# Nanobody variants against ferredoxin:thioredoxin reductase

The target is ferredoxin:thioredoxin reductase: MPQIDMSSDEFLAELEKTKKFTDKVCKQFGWVYNPNDDVNEGVLMGLARNKMLYGKRWCPCFMVIEDENGKHKSADDRICPCKPAIEKEIPEDGKCHCGIFCTPEYAASHDH

The starting nanobody, numbered sequentially along its chain: QGQLVESGGGLVQPGGSLRLSCADAGSTLSVYSVGWYRQAPGKERELVARIALTGSIRYADFVKGRFTISRDNAKSTLYLQMNSLKPEDTAMYYCAKELMGYDGSSITYWGQGTRVTVSA

Predicted complex (target, then binder):
């Protein structure tokens, strides 16, 4: 399995870009981060890793596989912010599957 | 290297104030979760205040508005403004920065600590 040095300058630069990306997603959709900081940080790290390994910010909760043409994909085409999160999970459940994006109502009711 | 160096500790009377600083000589602090921890003699190290990677700030319950954590990314420096100090705040204060992977991996870098003593 490919390894990423999470302390490398290259990874940290991508992590900064990924953090700015998720900030913009929250603003665009009116979402907020999960009140659980560990969830958010884990997902940010996973998005940054997947961008470096596979060229796109694939959702880290889903396996990225290579098809017969050498292209990468995941179940339900889970590129962040993914279509299932936008269309179903967040409107219905208040958060996406990986948990990073929440409605303000969900975050407020689960913030201790 | 990614060495963290705390400063600003000292002896102060109850009700006094101190400002702790944590300089990161080796990297950008902005891409880490960062925080202040403390350890009194005979006690376990405990969280005081934390800035998550998203920018969310959390304080331990005992802080009760007396301390303020902040970060200056241009100077790669983390601060803890400590007001209304009490004798029970006496401890070694440590800064830390952390990366926590979704796969369960994590890296934590600790400073060496600065001592805070609150006594009459």
């Amino acid at each position: 399995m490919p390894q990423i040095d999470m302390s490398s300058d290259e990874f940290l630069a991508e992590l900064e870009k990924t953090k700015k990306f998720t900030d913009k997603v929250c603003k665009q959709f009116g979402w907020v981060y999960n009140p659980n900081d560990d969830v958010n940080e884990g997902v940010l790290m996973g998005l940054a890793r997947n961008k470096m390994l596979y060229g796109k910010r694939w959702c880290p909760c889903f396996m990225v596989i290579e098809d017969e043409n050498g292209k990468h994909k995941s179940a339900d085409d889970r590129i962040c912010p993914c279509k299932p999160a936008i269309e179903k999970e967040i409107p219905e459940d208040g958060k996406c599957h990986c948990g990073i994006f929440c409605t303000p109502e969900y975050a407020a009711s689960h913030d201790h | 290297q990614g060495q963290l160096v705390e400063s600003g500790g000292g002896l102060v009377q109850p009700g006094g104030s101190l400002r702790l600083s944590c300089a990161d000589a080796g990297s950008t602090l902005s891409v880490y979760s960062v925080g202040w921890y403390r350890q009194a003699p005979g006690k376990e190290r405990e969280l005081v205040a934390r800035i998550a990677l998203t920018g969310s700030i959390r304080y331990a319950d005992f802080v009760k508005g007396r301390f303020t954590i902040s970060r200056d990314n241009a100077k790669s420096t983390l601060y803890l403004q400590m007001n209304s100090l009490k004798p029970e705040d006496t401890a070694m204060y440590y800064c830390a920065k952390e990366l926590m992977g979704y796969d369960g991996s994590s890296i934590t870098y600790w400073g060496q600590g600065t001592r805070v003593t609150v006594s009459a």

All structures and binding effects described here are computed predictions, and none has been measured.

## 1. S33K and I107T

Is the S33K/I107T mutant worth synthesizing for tighter binding?

No, it is predicted to bind worse than the starting design, which remains the reference. Binder Ser33 in CDR1 only grazes target Glu41, and Ile107 in CDR3 grazes target Met6 and Ser7. The mutant cannot be placed reliably on the target, so contacts do not reveal which edit matters.

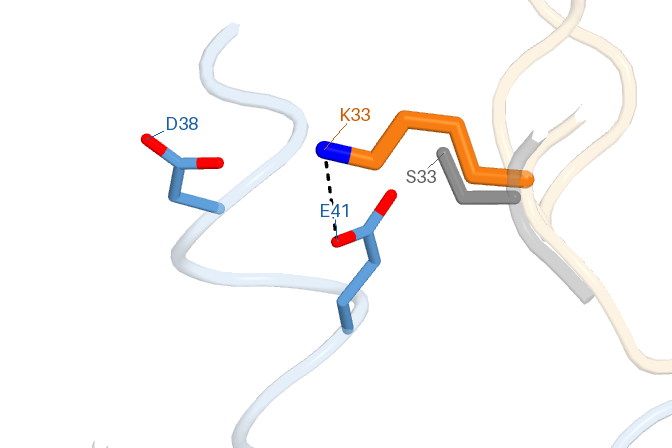
S33K is shown near target Asp38 and Glu41, with the old side chain gray, the new one orange and target residues blue. In every panel, a dashed line is a polar contact in that particular model; some don't hold up in repeat predictions, and the text doesn't count them.

## 2. T54L

Is the T54L mutant a poorer binder than the reference?

No, it is predicted to be equivalent. Thr54 in CDR2 rests against target Tyr33 and Asn40, and leucine also reaches Lys19 and Leu44. CDR1 gains contacts too, while binder Leu53 loses target Leu15. The added contacts bring no clear benefit, and the edit is not kept.

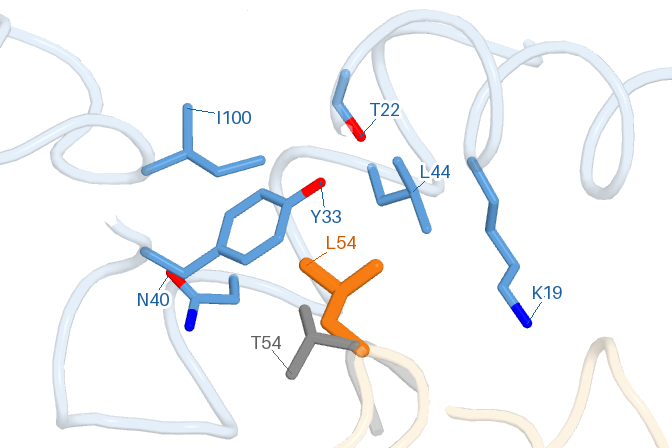
T54L is shown with target residues including Lys19, Tyr33, Asn40 and Leu44.

## 3. L99I

Is the L99I mutant predicted to improve on the reference?

No, it is a step backward. Leu99 in CDR3 lies against target Leu12 and Met45, whereas the mutant has no dependable pose. Both side chains are hydrophobic, so shape may be the issue: isoleucine branches closer to the backbone.

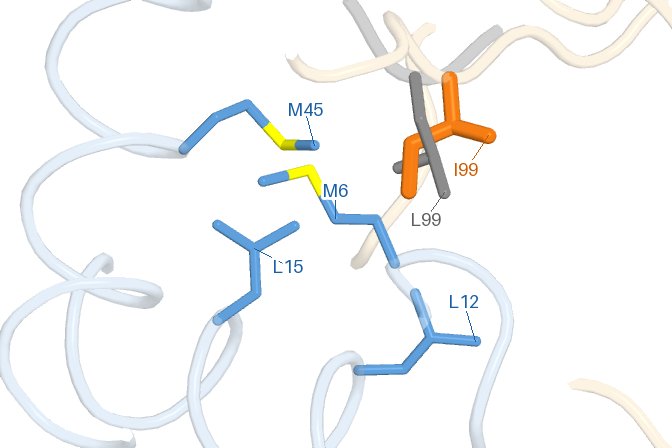
L99I is shown with target Met6, Leu12, Leu15 and Met45.

## 4. R58G

What does R58G do to binding?

It weakens predicted binding. Arg58 in CDR2 forms salt bridges with target Asp37 and Asp111 and hydrogen-bonds to the backbone of Pro35. Glycine has no side chain to do this, which probably explains why the mutant's placement is uncertain.

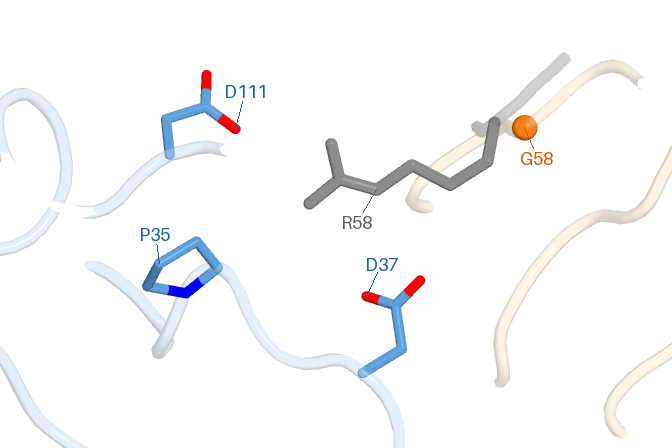
R58G is shown with target Pro35, Asp37 and Asp111.

## 5. S106Y

How would you characterise the binding outcome of S106Y?

Predicted binding improves, and this mutant becomes the reference. Ser106 in CDR3 makes no lasting contact, but tyrosine touches and hydrogen-bonds to target Asp38 and Glu41. Its ring apparently carries a hydroxyl to acids that serine cannot reach. Binder Met100 also gains target Glu41, and binder Tyr102 gains target Gln3 and a hydrogen bond to the Ile4 backbone.

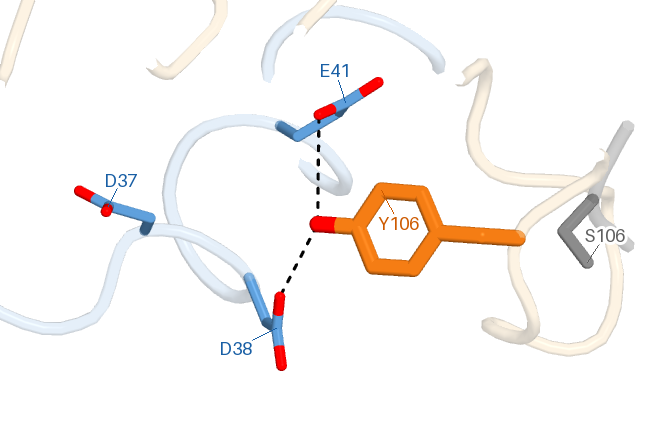
S106Y is shown with target Asp37, Asp38 and Glu41.

## 6. Y102F

Is the Y102F mutant worse at binding than the reference?

No, it is predicted to be better, and the edit is carried forward. Tyr102 in CDR3 contacts target Gln3, Met6 and Arg49 and hydrogen-bonds to the Ile4 backbone. Phenylalanine gives up that bond and nestles among Ile4, Met6, Phe11, Met45 and Arg49, while binder Ile107 gains target Met6. This largely nonpolar patch seems to prefer a ring without a hydroxyl.

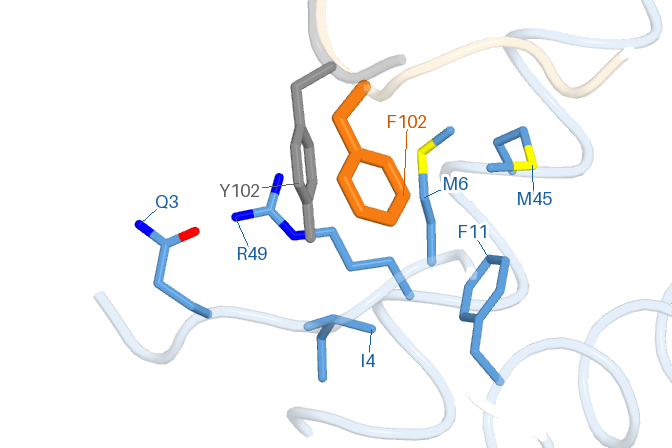
Y102F is shown with target Gln3, Ile4, Met6, Phe11, Met45 and Arg49.

## 7. S33E

Is the S33E mutant worth making if the goal is tighter binding?

No, it is expected to bind far worse. In the current reference, binder Ser33 hydrogen-bonds to target Glu41. The mutant has no reliable pose, plausibly because it replaces a small hydrogen-bond donor with a larger acid that repels Glu41.

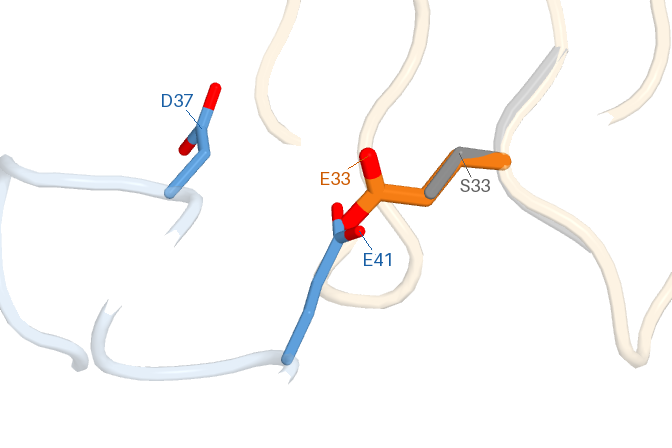
S33E, laid onto the reference pose, is shown with target Asp37 and Glu41.

## 8. T54A and F102Y

Is the T54A/F102Y mutant a poorer binder than the reference?

Yes, it is predicted to be poorer. Binder Ala54 keeps threonine's contacts with target Tyr33 and Asn40. Tyr102 regains its hydrogen bond to target Ile4 but leaves Phe11 and Met45, and binder Arg50 and Leu53 lose their bonds to target Glu41. Mutant 6 suggests that F102Y contributes, though T54A may as well.

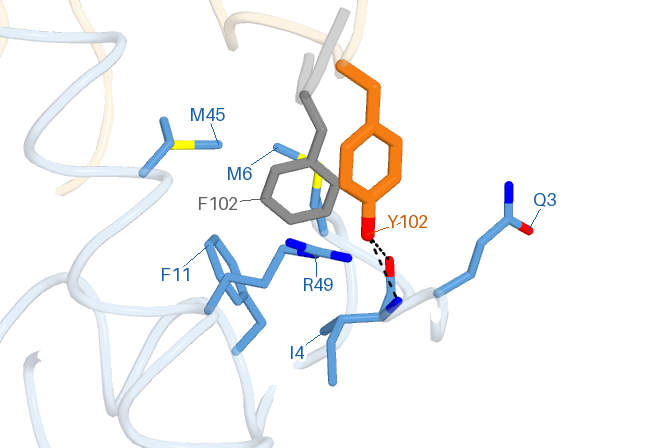
F102Y is shown with target Gln3, Ile4, Met6, Phe11, Met45 and Arg49.

## 9. L53Y and L99I

Is the L53Y/L99I mutant predicted to be an improvement?

No, it falls behind the reference. In CDR2, Tyr53 keeps leucine's contacts with target Leu15, Lys19, Glu41 and Leu44, trading a hydrogen bond to Glu41 for bonds to the Leu15 and Glu16 backbone. Binder Ile99 exchanges target Leu12 for Met45. L99I was already unfavorable alone, so the effect of L53Y remains unclear.

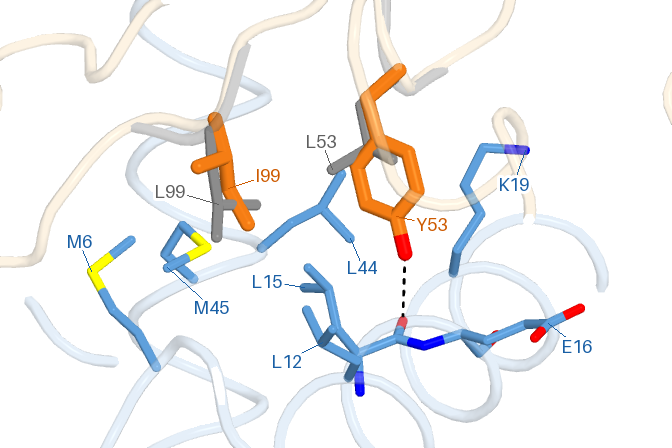
L53Y and L99I are shown with target Met6, Leu12, Leu15, Glu16, Lys19, Leu44 and Met45.

## 10. R58H

What does R58H do to binding?

It weakens modelled binding. Binder Arg58 links target Pro35, Asp37 and Asp111, whereas histidine holds no consistent contact. Binder Ser33 also loses its bond to target Glu41. Histidine is shorter and mostly uncharged, so together with R58G this suggests a need for reach and positive charge.

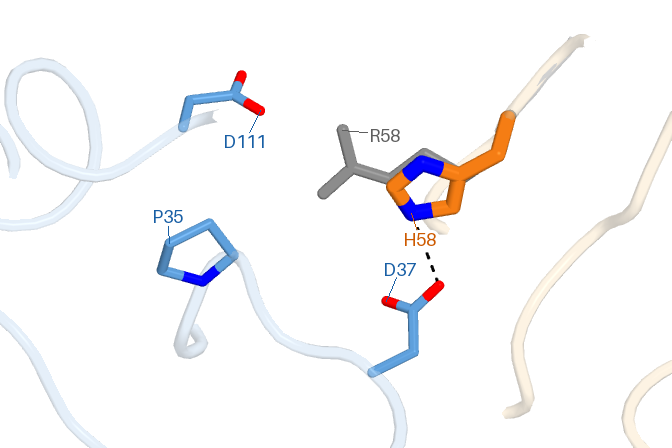
R58H is shown with target Pro35, Asp37 and Asp111.

## 11. F102V

How would you describe the binding outcome of F102V?

Predicted binding is impaired. Binder Phe102 spans the target patch around Ile4, Met6, Phe11 and Met45, but valine reaches only Met6. Binder Leu99 and Ile107 also lose that methionine. Being nonpolar appears insufficient without the ring's size.

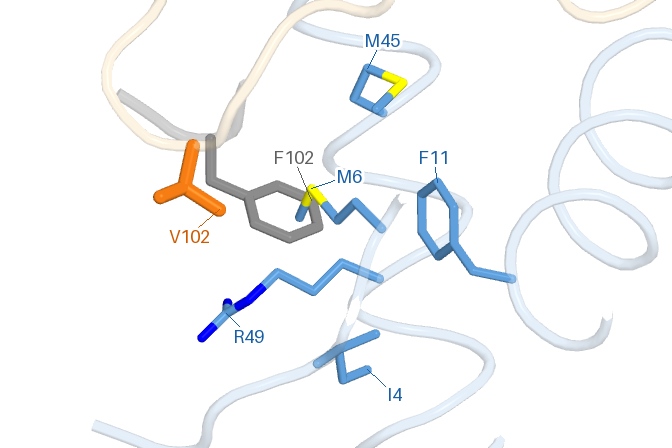
F102V is shown with target Ile4, Met6, Phe11, Met45 and Arg49.

## 12. M100I

Is the M100I mutant worse at binding than the reference?

Yes, it is computed to be worse. Met100 in CDR3 lies along target Asp38 and Glu41, and isoleucine retains only Glu41. Binder Leu99 and Tyr106 also lose some packing. A long, flexible side chain may follow this surface better than a short, branched one.

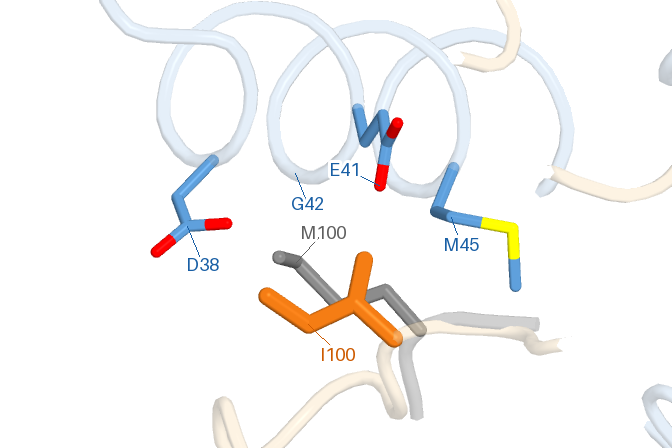
M100I is shown with target Asp38, Glu41, Gly42 and Met45.

## 13. R50M and Y106W

Is the R50M/Y106W mutant worth synthesizing for tighter binding?

No, it is predicted to bind far worse. Arg50 in CDR2 forms salt bridges with target Asp37 and Glu41, and binder Tyr106 hydrogen-bonds to target Asp38 and Glu41. The mutant cannot be positioned with confidence. Losing both charge and hydroxyl probably deprives these acids of partners, but the two effects cannot be separated.

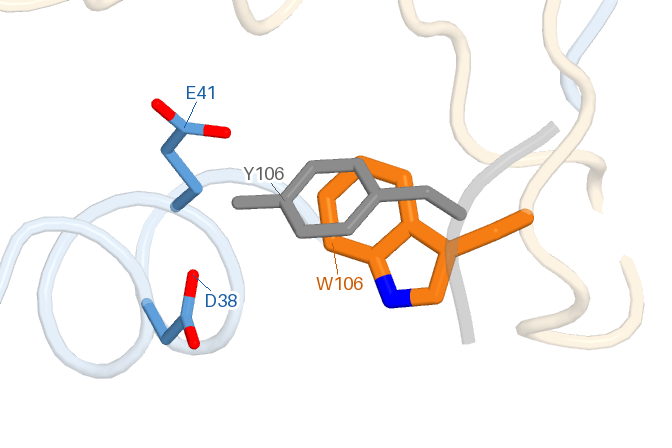
Y106W, laid onto the reference pose, is shown with target Asp38 and Glu41.

## 14. S30T

Is the S30T mutant a poorer binder than the reference?

No, its predicted binding is equivalent, and Ser30 stays. At this CDR1 position, both serine and threonine merely brush target Glu16 and Lys19, so an extra methyl group likely matters little.

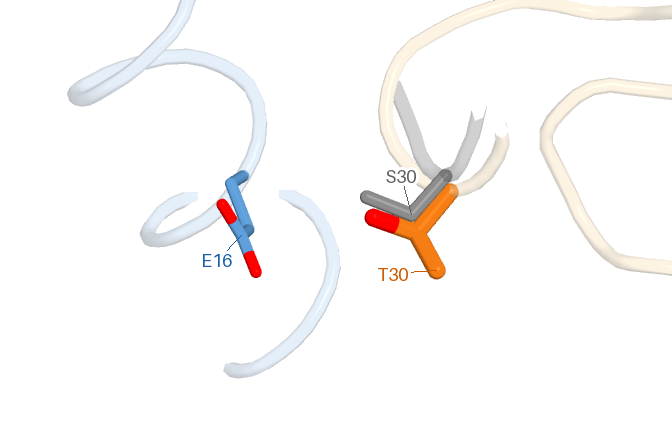
S30T is shown with target Glu16.

## 15. L53I and M100R

Is the L53I/M100R mutant predicted to improve on the reference?

Yes, it is an improvement, and both edits are carried forward. Binder Ile53 keeps target Leu15, Lys19 and Leu44 but loses Glu41. Binder Arg100 retains methionine's contacts with target Asp38 and Glu41, reaches Gly42, and adds a salt bridge to Asp38 and a hydrogen bond to its backbone. Binder Ser56 gains a hydrogen bond to target Asp37. Charge pairing is a plausible cause, although neither edit is tested alone.

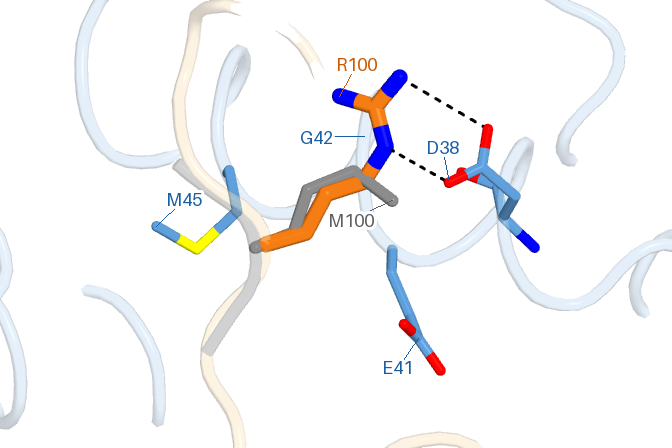
M100R is shown with target Asp38, Glu41, Gly42 and Met45.

## 16. G101S and Y106E

What do G101S and Y106E together do to binding?

They greatly weaken predicted binding. In CDR3, Ser101 settles against target Met6, which glycine only skims. Binder Glu106 loses tyrosine's hydrogen bonds to target Asp38 and Glu41, and binder Arg100 loses part of its hold nearby. Repulsion between acids is a likely cause, though the edits are not separated.

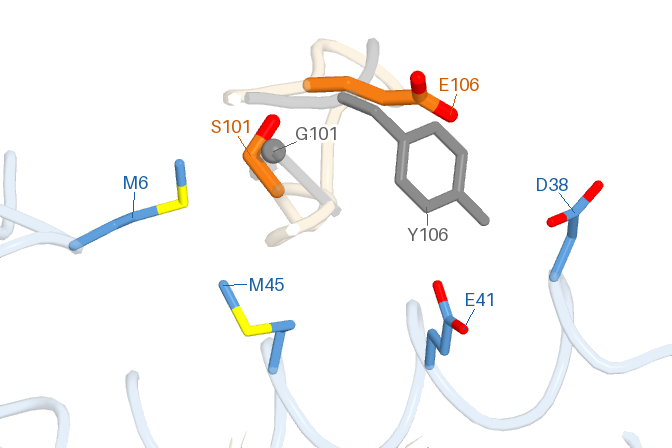
G101S and Y106E are shown with target Met6, Asp38, Glu41 and Met45.

## 17. G101R

Is the G101R mutant worse at binding than the reference?

No, it is predicted to be equivalent, and Gly101 stays. Arginine makes fuller contact with target Met6, while binder Leu99 loses that residue and Phe102 loses target Ile4. Tolerance of so large a side chain points toward Y106E as the main problem in mutant 16.

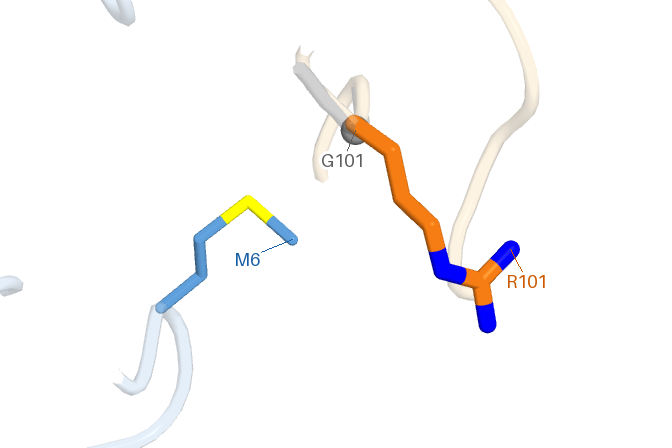
G101R is shown with target Met6.

## What the target wants from a binder

The best design is mutant 15, which carries L53I, M100R, Y102F and S106Y. It has a confidently modelled interface and is predicted to bind far better than the start.

Its sequence is: QGQLVESGGGLVQPGGSLRLSCADAGSTLSVYSVGWYRQAPGKERELVARIAITGSIRYADFVKGRFTISRDNAKSTLYLQMNSLKPEDTAMYYCAKELRGFDGSYITYWGQGTRVTVSA

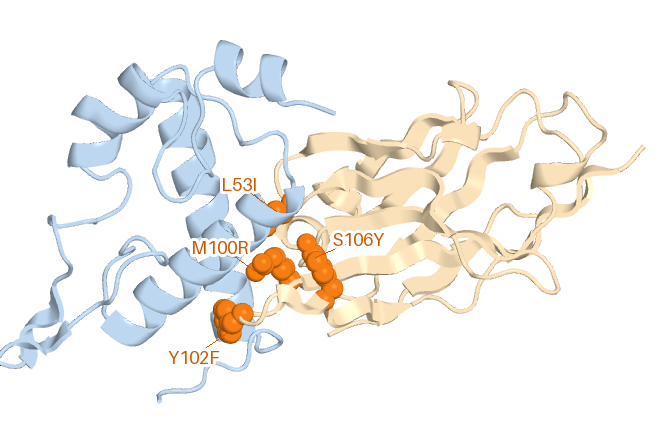
The final complex is shown with the target pale blue, the binder pale orange and side chains that differ from the start as orange spheres.

The predictions favor positive charges and hydrogen-bond donors facing target Asp37, Asp38, Glu41 and Asp111. Binder Arg50, Arg58 and Arg100 supply the charges, and Ser33, Ser56 and Tyr106 supply hydroxyls. Single edits support Ser33, Arg58 and Tyr106 most directly.

On the nonpolar surface, they favor matching shape: phenylalanine at binder position 102 for the target patch around Phe11 and Met45, and leucine at 99 against target Met6 and Leu12. Isoleucine or leucine at binder position 53 covers target Leu15 and Leu44. Binder positions 30, 54 and 101 each tolerate a substitution without clear gain.

Above all, the predictions favor keeping acids away from binder positions 33 and 106 and not replacing Arg50 and Tyr106 together. They also argue against shortening Arg58, placing isoleucine at 99 or 100, and exchanging Phe102 for a smaller or more polar side chain.